The target was a bacterial bifunctional deaminase-reductase C-terminal domain-containing protein from an Actinomycetota bacterium.

Target sequence: MLPAIYLKVPKTRANLVQGLGGSFTDALGSSRGISNAIDRELLLDLRSLADVVVTDGETARREGYRIPKACDLAVITRAGYVPAAGVSKRNYVELRMSPPQAIRELIESGYQRILIECGPSLIAEMISVGLIDQLCLTNTSHSKADLPALGIGTARLDWSQQQSDTTFSVWSEIQAS

Starting minibinder: VSRRRYTRGQRRAASRILRELADPRVQREVAEVLTESEIKDLFIGLHRRRREDASEAEYDLLVEVYAQLMEAKKERDA

Folding the sequences together gives this model.
Amino acid sequence: MLPAIYLKVPKTRANLVQGLGGSFTDALGSSRGISNAIDRELLLDLRSLADVVVTDGETARREGYRIPKACDLAVITRAGYVPAAGVSKRNYVELRMSPPQAIRELIESGYQRILIECGPSLIAEMISVGLIDQLCLTNTSHSKADLPALGIGTARLDWSQQQSDTTFSVWSEIQAS
Amino acid sequence: VSRRRYTRGQRRAASRILRELADPRVQREVAEVLTESEIKDLFIGLHRRRREDASEAEYDLLVEVYAQLMEAKKERDA
Repeated sequence: MLPAIYLKVPKTRANLVQGLGGSFTDALGSSRGISNAIDRELLLDLRSLADVVVTDGETARREGYRIPKACDLAVITRAGYVPAAGVSKRNYVELRMSPPQAIRELIESGYQRILIECGPSLIAEMISVGLIDQLCLTNTSHSKADLPALGIGTARLDWSQQQSDTTFSVWSEIQAS
Repeated sequence: VSRRRYTRGQRRAASRILRELADPRVQREVAEVLTESEIKDLFIGLHRRRREDASEAEYDLLVEVYAQLMEAKKERDA
């Protein structure tokens, strides 16, 4: 089930998992049960609403990113990344530049709906220069949204829903500290 | 690159379909026939076909009609 808030897709949307008392690493580091069917379904739906999904090299290598069927893949990396072979007809873009420059480059090349699945430090860097229109958070293990960890001073909570020990939330009007 | 996905005819047809789905009678019929997952996939498809041309008002309509249809589906299935 996809909540209606997600259908109003901004130019830049970040999606991030926070867990284990606000730690991003444990939430994304392995398949030890932090991922669940609801979060996976949401992730796939967000990609279907995007023109390109963007991640960093560390996240890509850890999660084994492939080029999705639904949208292009962009990876911000200095070390390089080669997506696993697949059947996708979508494009792959490798970006060897700062995270803000990478987002601006994607916009200039014509992507209108950019989904950002980068790690928290890169997302914070993008927030510091005003490049994130919407932040979608998944807080696992009874954790609470940790906006200060991303360098956010103020933001508007547009929607939230709790399911079991996990809370989904959507934030906009994001202002850096 | 992947910016242009759909023909002008496909984009116009998606707009017509959205306007038809705004009718509560159509929404009730759709809620009887389609699953929640099928309704979701329909609206993702409409979004993908409209996002290059849609005004802010059309975007708001798409979101509103989806929410109305999902509410009708919940009531139907309850």

Every structure and outcome here was computed, and none was measured in a laboratory.

## Variant 1

V1L, E36F, R51Y and K74H together were predicted to be tolerated, leaving binding about the same. The binder's Arg51, on helix 3, had formed a salt bridge with target Asp51 and a hydrogen bond to the target's Leu49 backbone. Tyrosine instead packed against target Gln112 and Arg113, while binder Arg5 took over the salt bridge, perhaps compensating. The starting design remained the template.

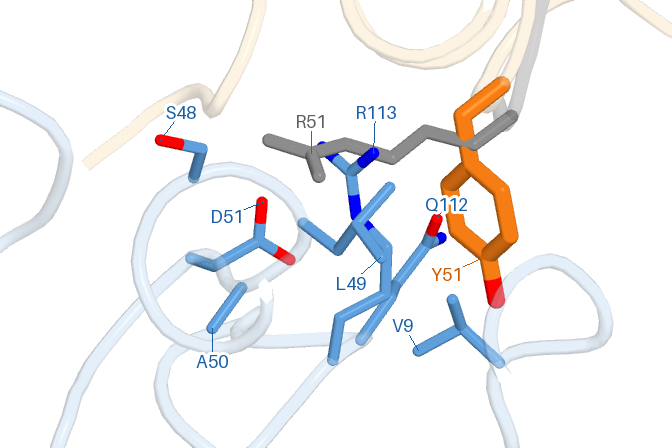
R51Y near target Leu49, Asp51, Gln112 and Arg113, with the old side chain gray, the new one orange and the target's residues blue. These views use one predicted model apiece and draw its polar contacts as dashes; some don't hold up in repeat predictions, and the text doesn't count them.

## Variant 2

S2N, R5D, R48S and K74F were predicted to impair binding. Binder Asn2 gained backbone hydrogen bonds to target Asp72 and Tyr111, but the short serine lost Arg48's hydrogen bonds to the backbone of target Ser48 and Ala70. Binder Ile44 also came away from target Leu2 and Asp45. The losses probably outweighed the gain, and the template stayed.

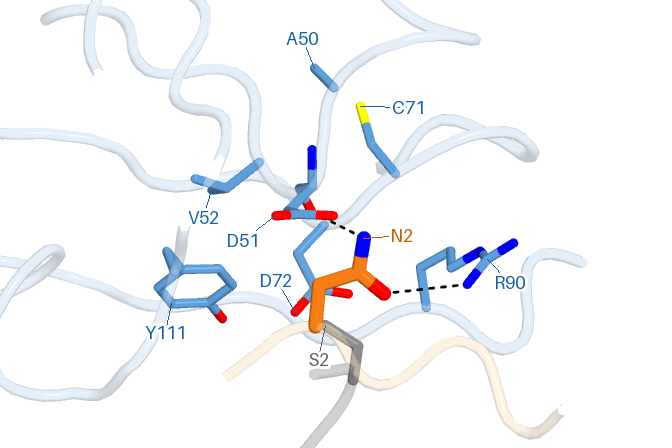
S2N beside target Asp72 and Tyr111.

## Variant 3

With R3M and F43Y, the modelled interaction got much weaker. Methionine lost the hydrogen bond from the binder's Arg3, in the N-terminal loop, to the target's Ser109 backbone, and Tyr43 gave up a glancing contact with target Leu7. The binder shifted, pulling Ile44 off target Leu2, Asp45 and Leu49. Either replacement could have been responsible.

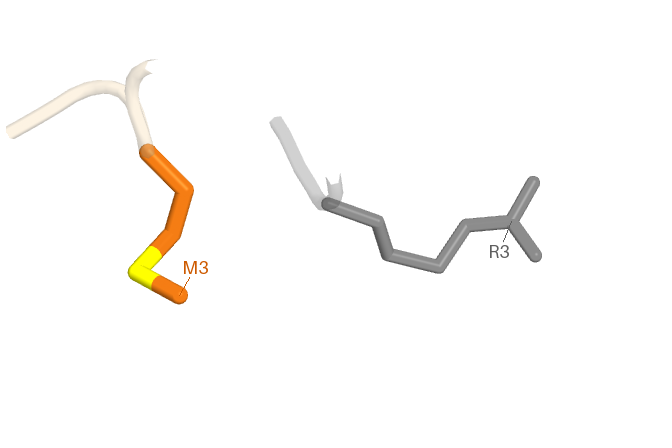
R3M, with the old binder laid onto the new pose and no target residue close enough to draw.

## Variant 4

K40R, H47Y, R51A and L62F were expected to reduce affinity sharply. On the binder, Arg40 kept lysine's salt bridges to target Glu41 and Asp45, and Tyr47 added packing on target Arg113. However, Ala51 could not pair with target Asp51, and Phe62 lost leucine's contact with target Leu7, both plausible costs.

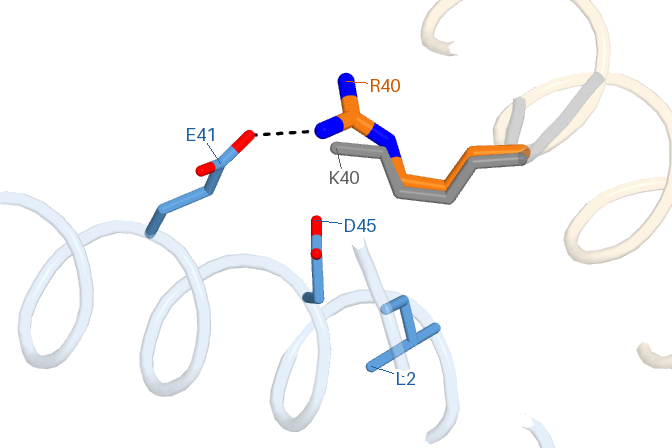
K40R with target Leu2, Glu41 and Asp45.

## Variant 5

R3F, R48L, Y59D and Y66I were predicted to be very damaging. No reliable pose emerged, so only the old contacts offered clues. All four original side chains had been at positions that hydrogen-bonded to the target. The binder's Tyr66, on helix 4, had bonded to the target's Leu2 backbone while packing on Leu2, Ala4 and Leu7, a double role isoleucine cannot fill.

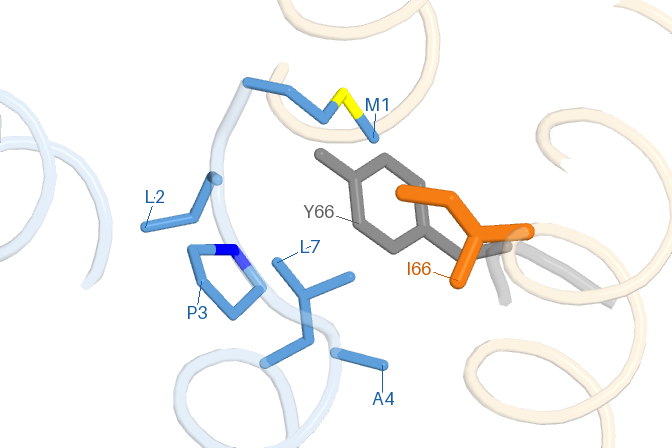
Y66I near target Leu2, Ala4 and Leu7.

## Variant 6

R5M, K40R, I44L and A67Y were predicted to impair binding severely, and the binder could not be placed with confidence. Its Ile44 had fitted against target Leu2, Asp45, Ser48 and Leu49, where leucine's different branching may have sat poorly. A bulky tyrosine replacing binder Ala67, close to target Ala4, was another suspect.

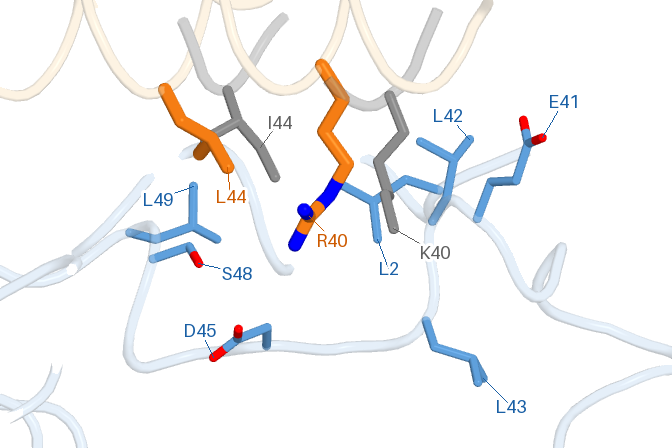
I44L and K40R near target Leu2, Glu41, Asp45 and Leu49.

## Variant 7

The modelled interaction got far weaker with S2Q, R3S, K40V and Y66I, leaving the pose uncertain. Valine removed the charge that binder Lys40 had offered to target Glu41 and Asp45, and the ring and hydroxyl of binder Tyr66 were gone again. Two anchors were probably lost at once.

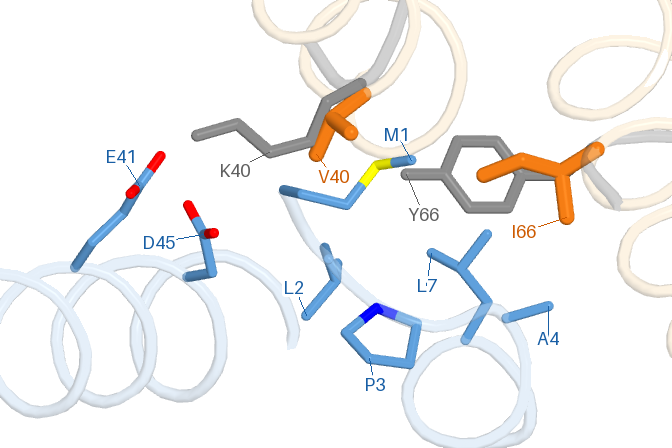
K40V and Y66I, laid onto the earlier pose, near target Leu2, Leu7, Glu41 and Asp45.

## Variant 8

R51K and L62P were expected to reduce affinity greatly, with no dependable pose. Lysine preserved the charge that had faced target Asp51. Proline, which lacks a backbone NH, may have distorted helix 4 where binder Leu62 had met target Leu7, making it the likelier cause.

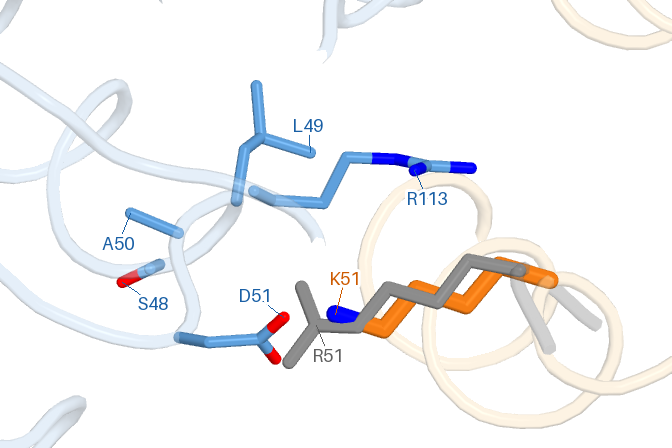
R51K, laid onto the earlier pose, near target Leu49 and Asp51.

## Variant 9

R48Y and K74E were predicted to be highly damaging, and no convincing complex formed. Binder Lys74 had made no lasting target contact, so suspicion fell on losing Arg48, whose guanidinium group suited the backbone carbonyls of target Ser48 and Ala70. An effect of the charge reversal could not be excluded.

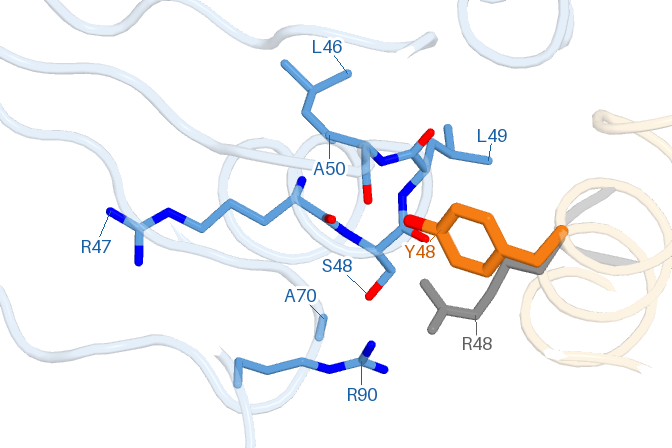
R48Y, laid onto the earlier pose, near target Ser48, Ala70 and Arg90.

## Variant 10

S15R, R51A, Y59L and M70R were predicted to impair binding heavily, again without a trustworthy pose. The binder gave up the side chains of Arg51, paired with target Asp51, Tyr59, against target Lys8 and Arg113, and Met70, on target Met1. Their separate costs could not be told apart.

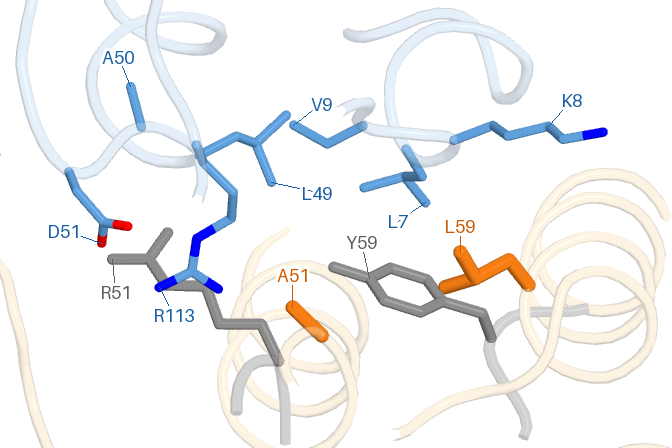
R51A and Y59L near target Lys8, Asp51 and Arg113.

## Variant 11

E36V and V63G made the modelled interaction much weaker and left the binder's position unresolved. Its Glu36 had rested on target Met1, and its Val63 on target Ala4, Leu7 and Lys8. Glycine probably left a gap in that packing and loosened helix 4.

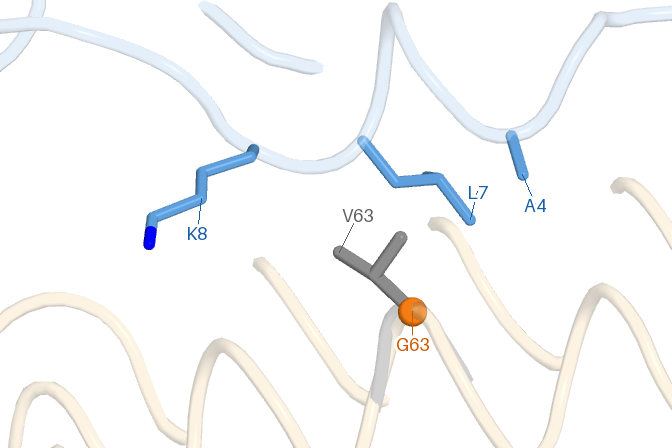
V63G, laid onto the earlier pose, near target Ala4, Leu7 and Lys8.

## Variant 12

R12E and H47F were predicted to improve binding. Binder position 12, on helix 1, made no steady contact before or after. Binder Phe47 kept histidine's packing on target Val9 and Leu49 and also reached Arg113. A nonpolar ring probably suited this patch better, although neither replacement was tested alone.

The gain came although binder Glu56 lost its salt bridge to target Lys8, binder Arg51 its bond to the target's Leu49 backbone, and binder Ile44 its packing on target Ser48. This variant became the template.

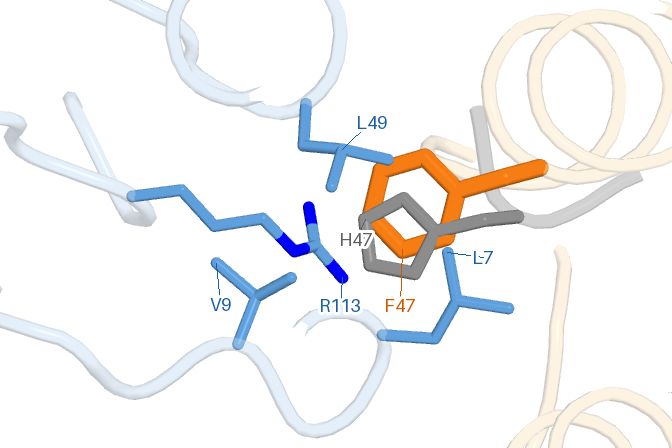
H47F against target Val9, Leu49 and Arg113.

## Variant 13

On the new template, R3Y, E36I, R48D and Y66A were expected to reduce affinity drastically, and the pose was unreliable. Binder positions 3 and 36 now contributed little contact. More likely, alanine removed Tyr66's packing, while aspartate put a negative charge near the target carbonyls that binder Arg48 had bonded to.

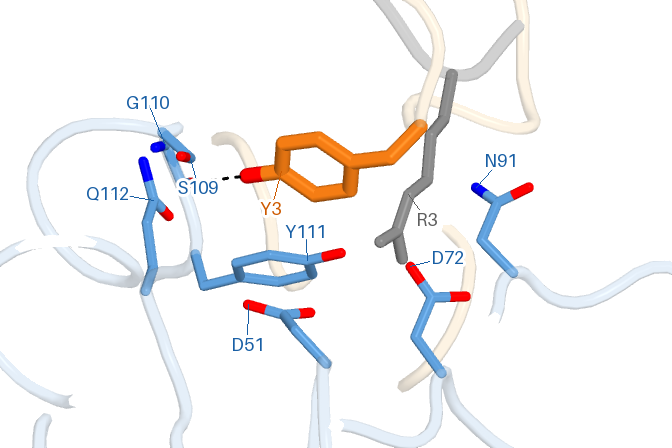
R3Y near target Ser109, Gly110 and Tyr111.

## Variant 14

R3K, E36Q, I44P and L62K were predicted to be severely damaging, with no clear docking arrangement. Proline probably disrupted helix 3 where binder Ile44 had packed on target Leu2 and Asp45. Binder Lys62 also introduced a charge where leucine had brushed the nonpolar target Leu7.

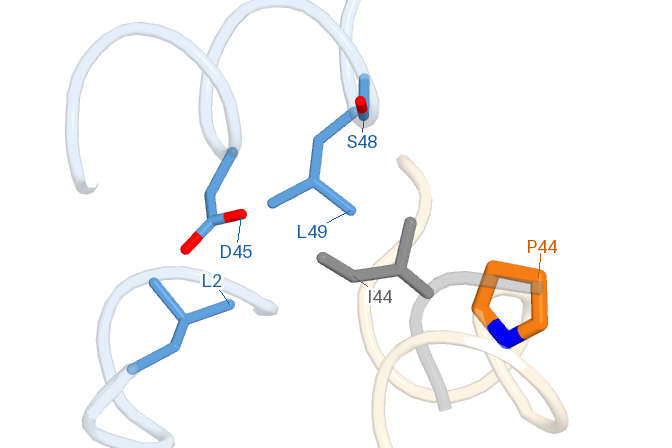
I44P, laid onto the earlier pose, near target Leu2, Asp45 and Leu49.

## Variant 15

With E36M and Y66I, the modelled interaction weakened greatly and no pose was credible. Binder Glu36 had only grazed target Met1, so the better explanation was the loss of Tyr66's hydrogen bond and packing around target Leu2.

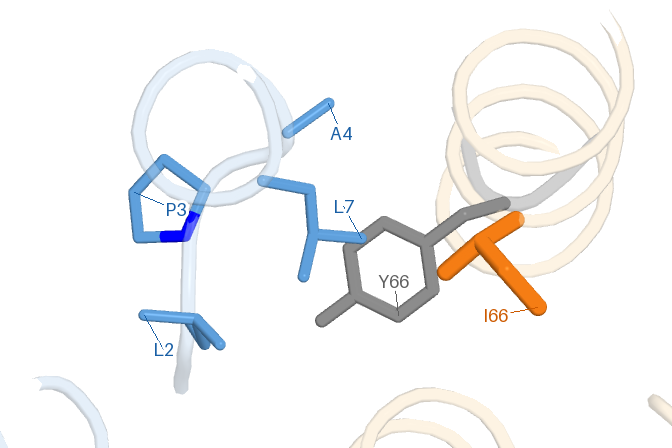
Y66I, laid onto the earlier pose, near target Leu2, Ala4 and Leu7.

## Variant 16

R3G, R19H, Y59F and A72V were predicted to be advantageous. None of the new residues touched the target steadily. Binder Phe59 lost tyrosine's hydrogen bond to target Arg113, and binder Arg51 came near the like charge of target Arg90, so the contacts did not explain the gain. All four replacements were carried into the template.

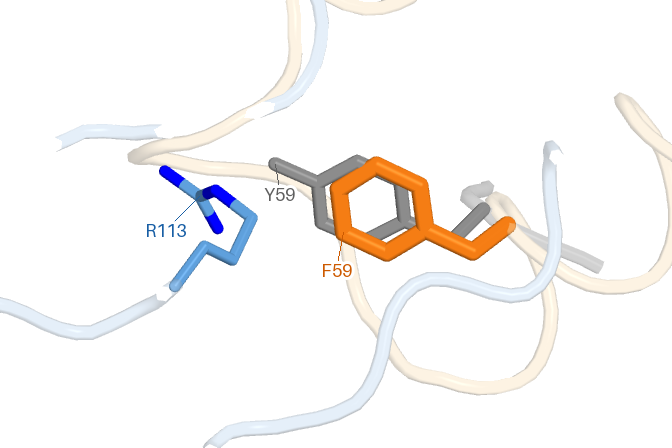
Y59F beside target Arg113.

## Variant 17

K40R and E52P were expected to reduce affinity substantially. Binder Arg40 kept the salt bridges to target Glu41 and Asp45, while Pro52 merely brushed target Gln112. Elsewhere, binder Phe47 left target Arg113, binder Arg50 approached that same positive charge, and binder Ser2 lost its hydrogen bonds to target Asp72. Proline may have perturbed helix 3, though arginine could have contributed.

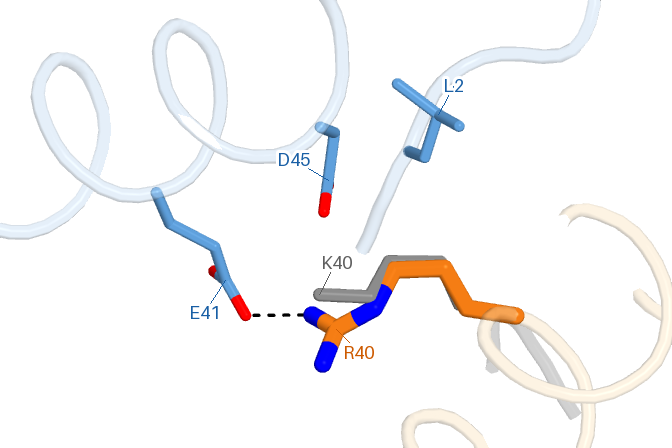
K40R next to target Leu2, Glu41 and Asp45.

## Variant 18

E36L, K40Y, I44R and V63L were predicted to impair binding profoundly, and no placement was secure. Tyrosine could not maintain binder Lys40's salt bridges, and arginine put a charge where binder Ile44 had packed against target Leu2 and Leu49. Both were likely poor chemical matches.

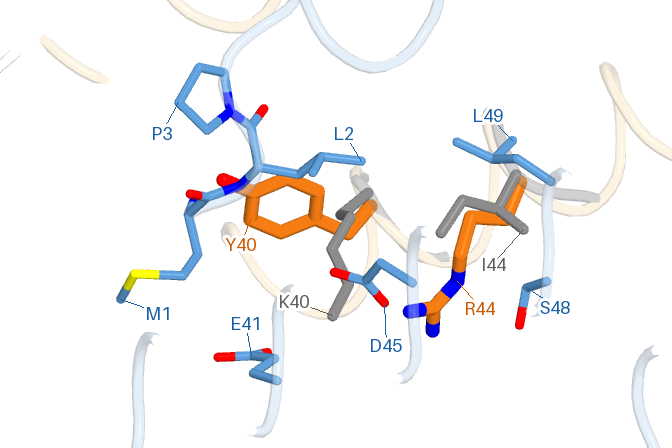
K40Y and I44R, laid onto the earlier pose, near target Leu2, Glu41, Asp45 and Leu49.

## What the predictions favored

Variant 16 was the best design overall, carrying R3G, R12E, R19H, H47F, Y59F and A72V. It had a confidently modelled interface and was predicted to bind far better than the start.

Final sequence: VSGRRYTRGQREAASRILHELADPRVQREVAEVLTESEIKDLFIGLFRRRREDASEAEFDLLVEVYAQLMEVKKERDA

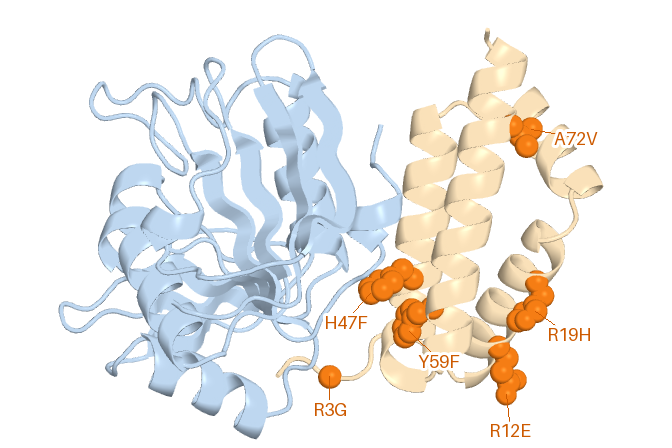
The final complex, with the target pale blue, the binder pale orange and side chains differing from the start as orange spheres.

Since replacements always came in groups, each preference is an inference. On the binder's helix 3, the predictions favored Lys40 against target Glu41 and Asp45, the branched, nonpolar Ile44 on target Leu2 and Leu49, and the aromatic Phe47 on target Val9, Leu49 and Arg113. They also favored binder Arg48 for bonding to the target backbone, despite the nearby target Arg90. Binder Arg51 paired with target Asp51, although one variant tolerated tyrosine there.

On helix 4, they favored nonpolar Leu62 and Val63 against the target's Leu7 patch, and Tyr66 for both packing and a hydrogen bond at target Leu2. At the binder's N-terminus, Val1 packed on target Ser109, Gly110 and Tyr111, and Ser2 bonded to target Asp72, while Arg3 and the Tyr59 hydroxyl were dispensable by then.

The predictions argued against proline in either contact helix, glycine at binder position 63, and replacing binder Lys40, Ile44, Arg48 or Tyr66. Every variant that altered one of those four, even conservatively, was predicted to bind less well.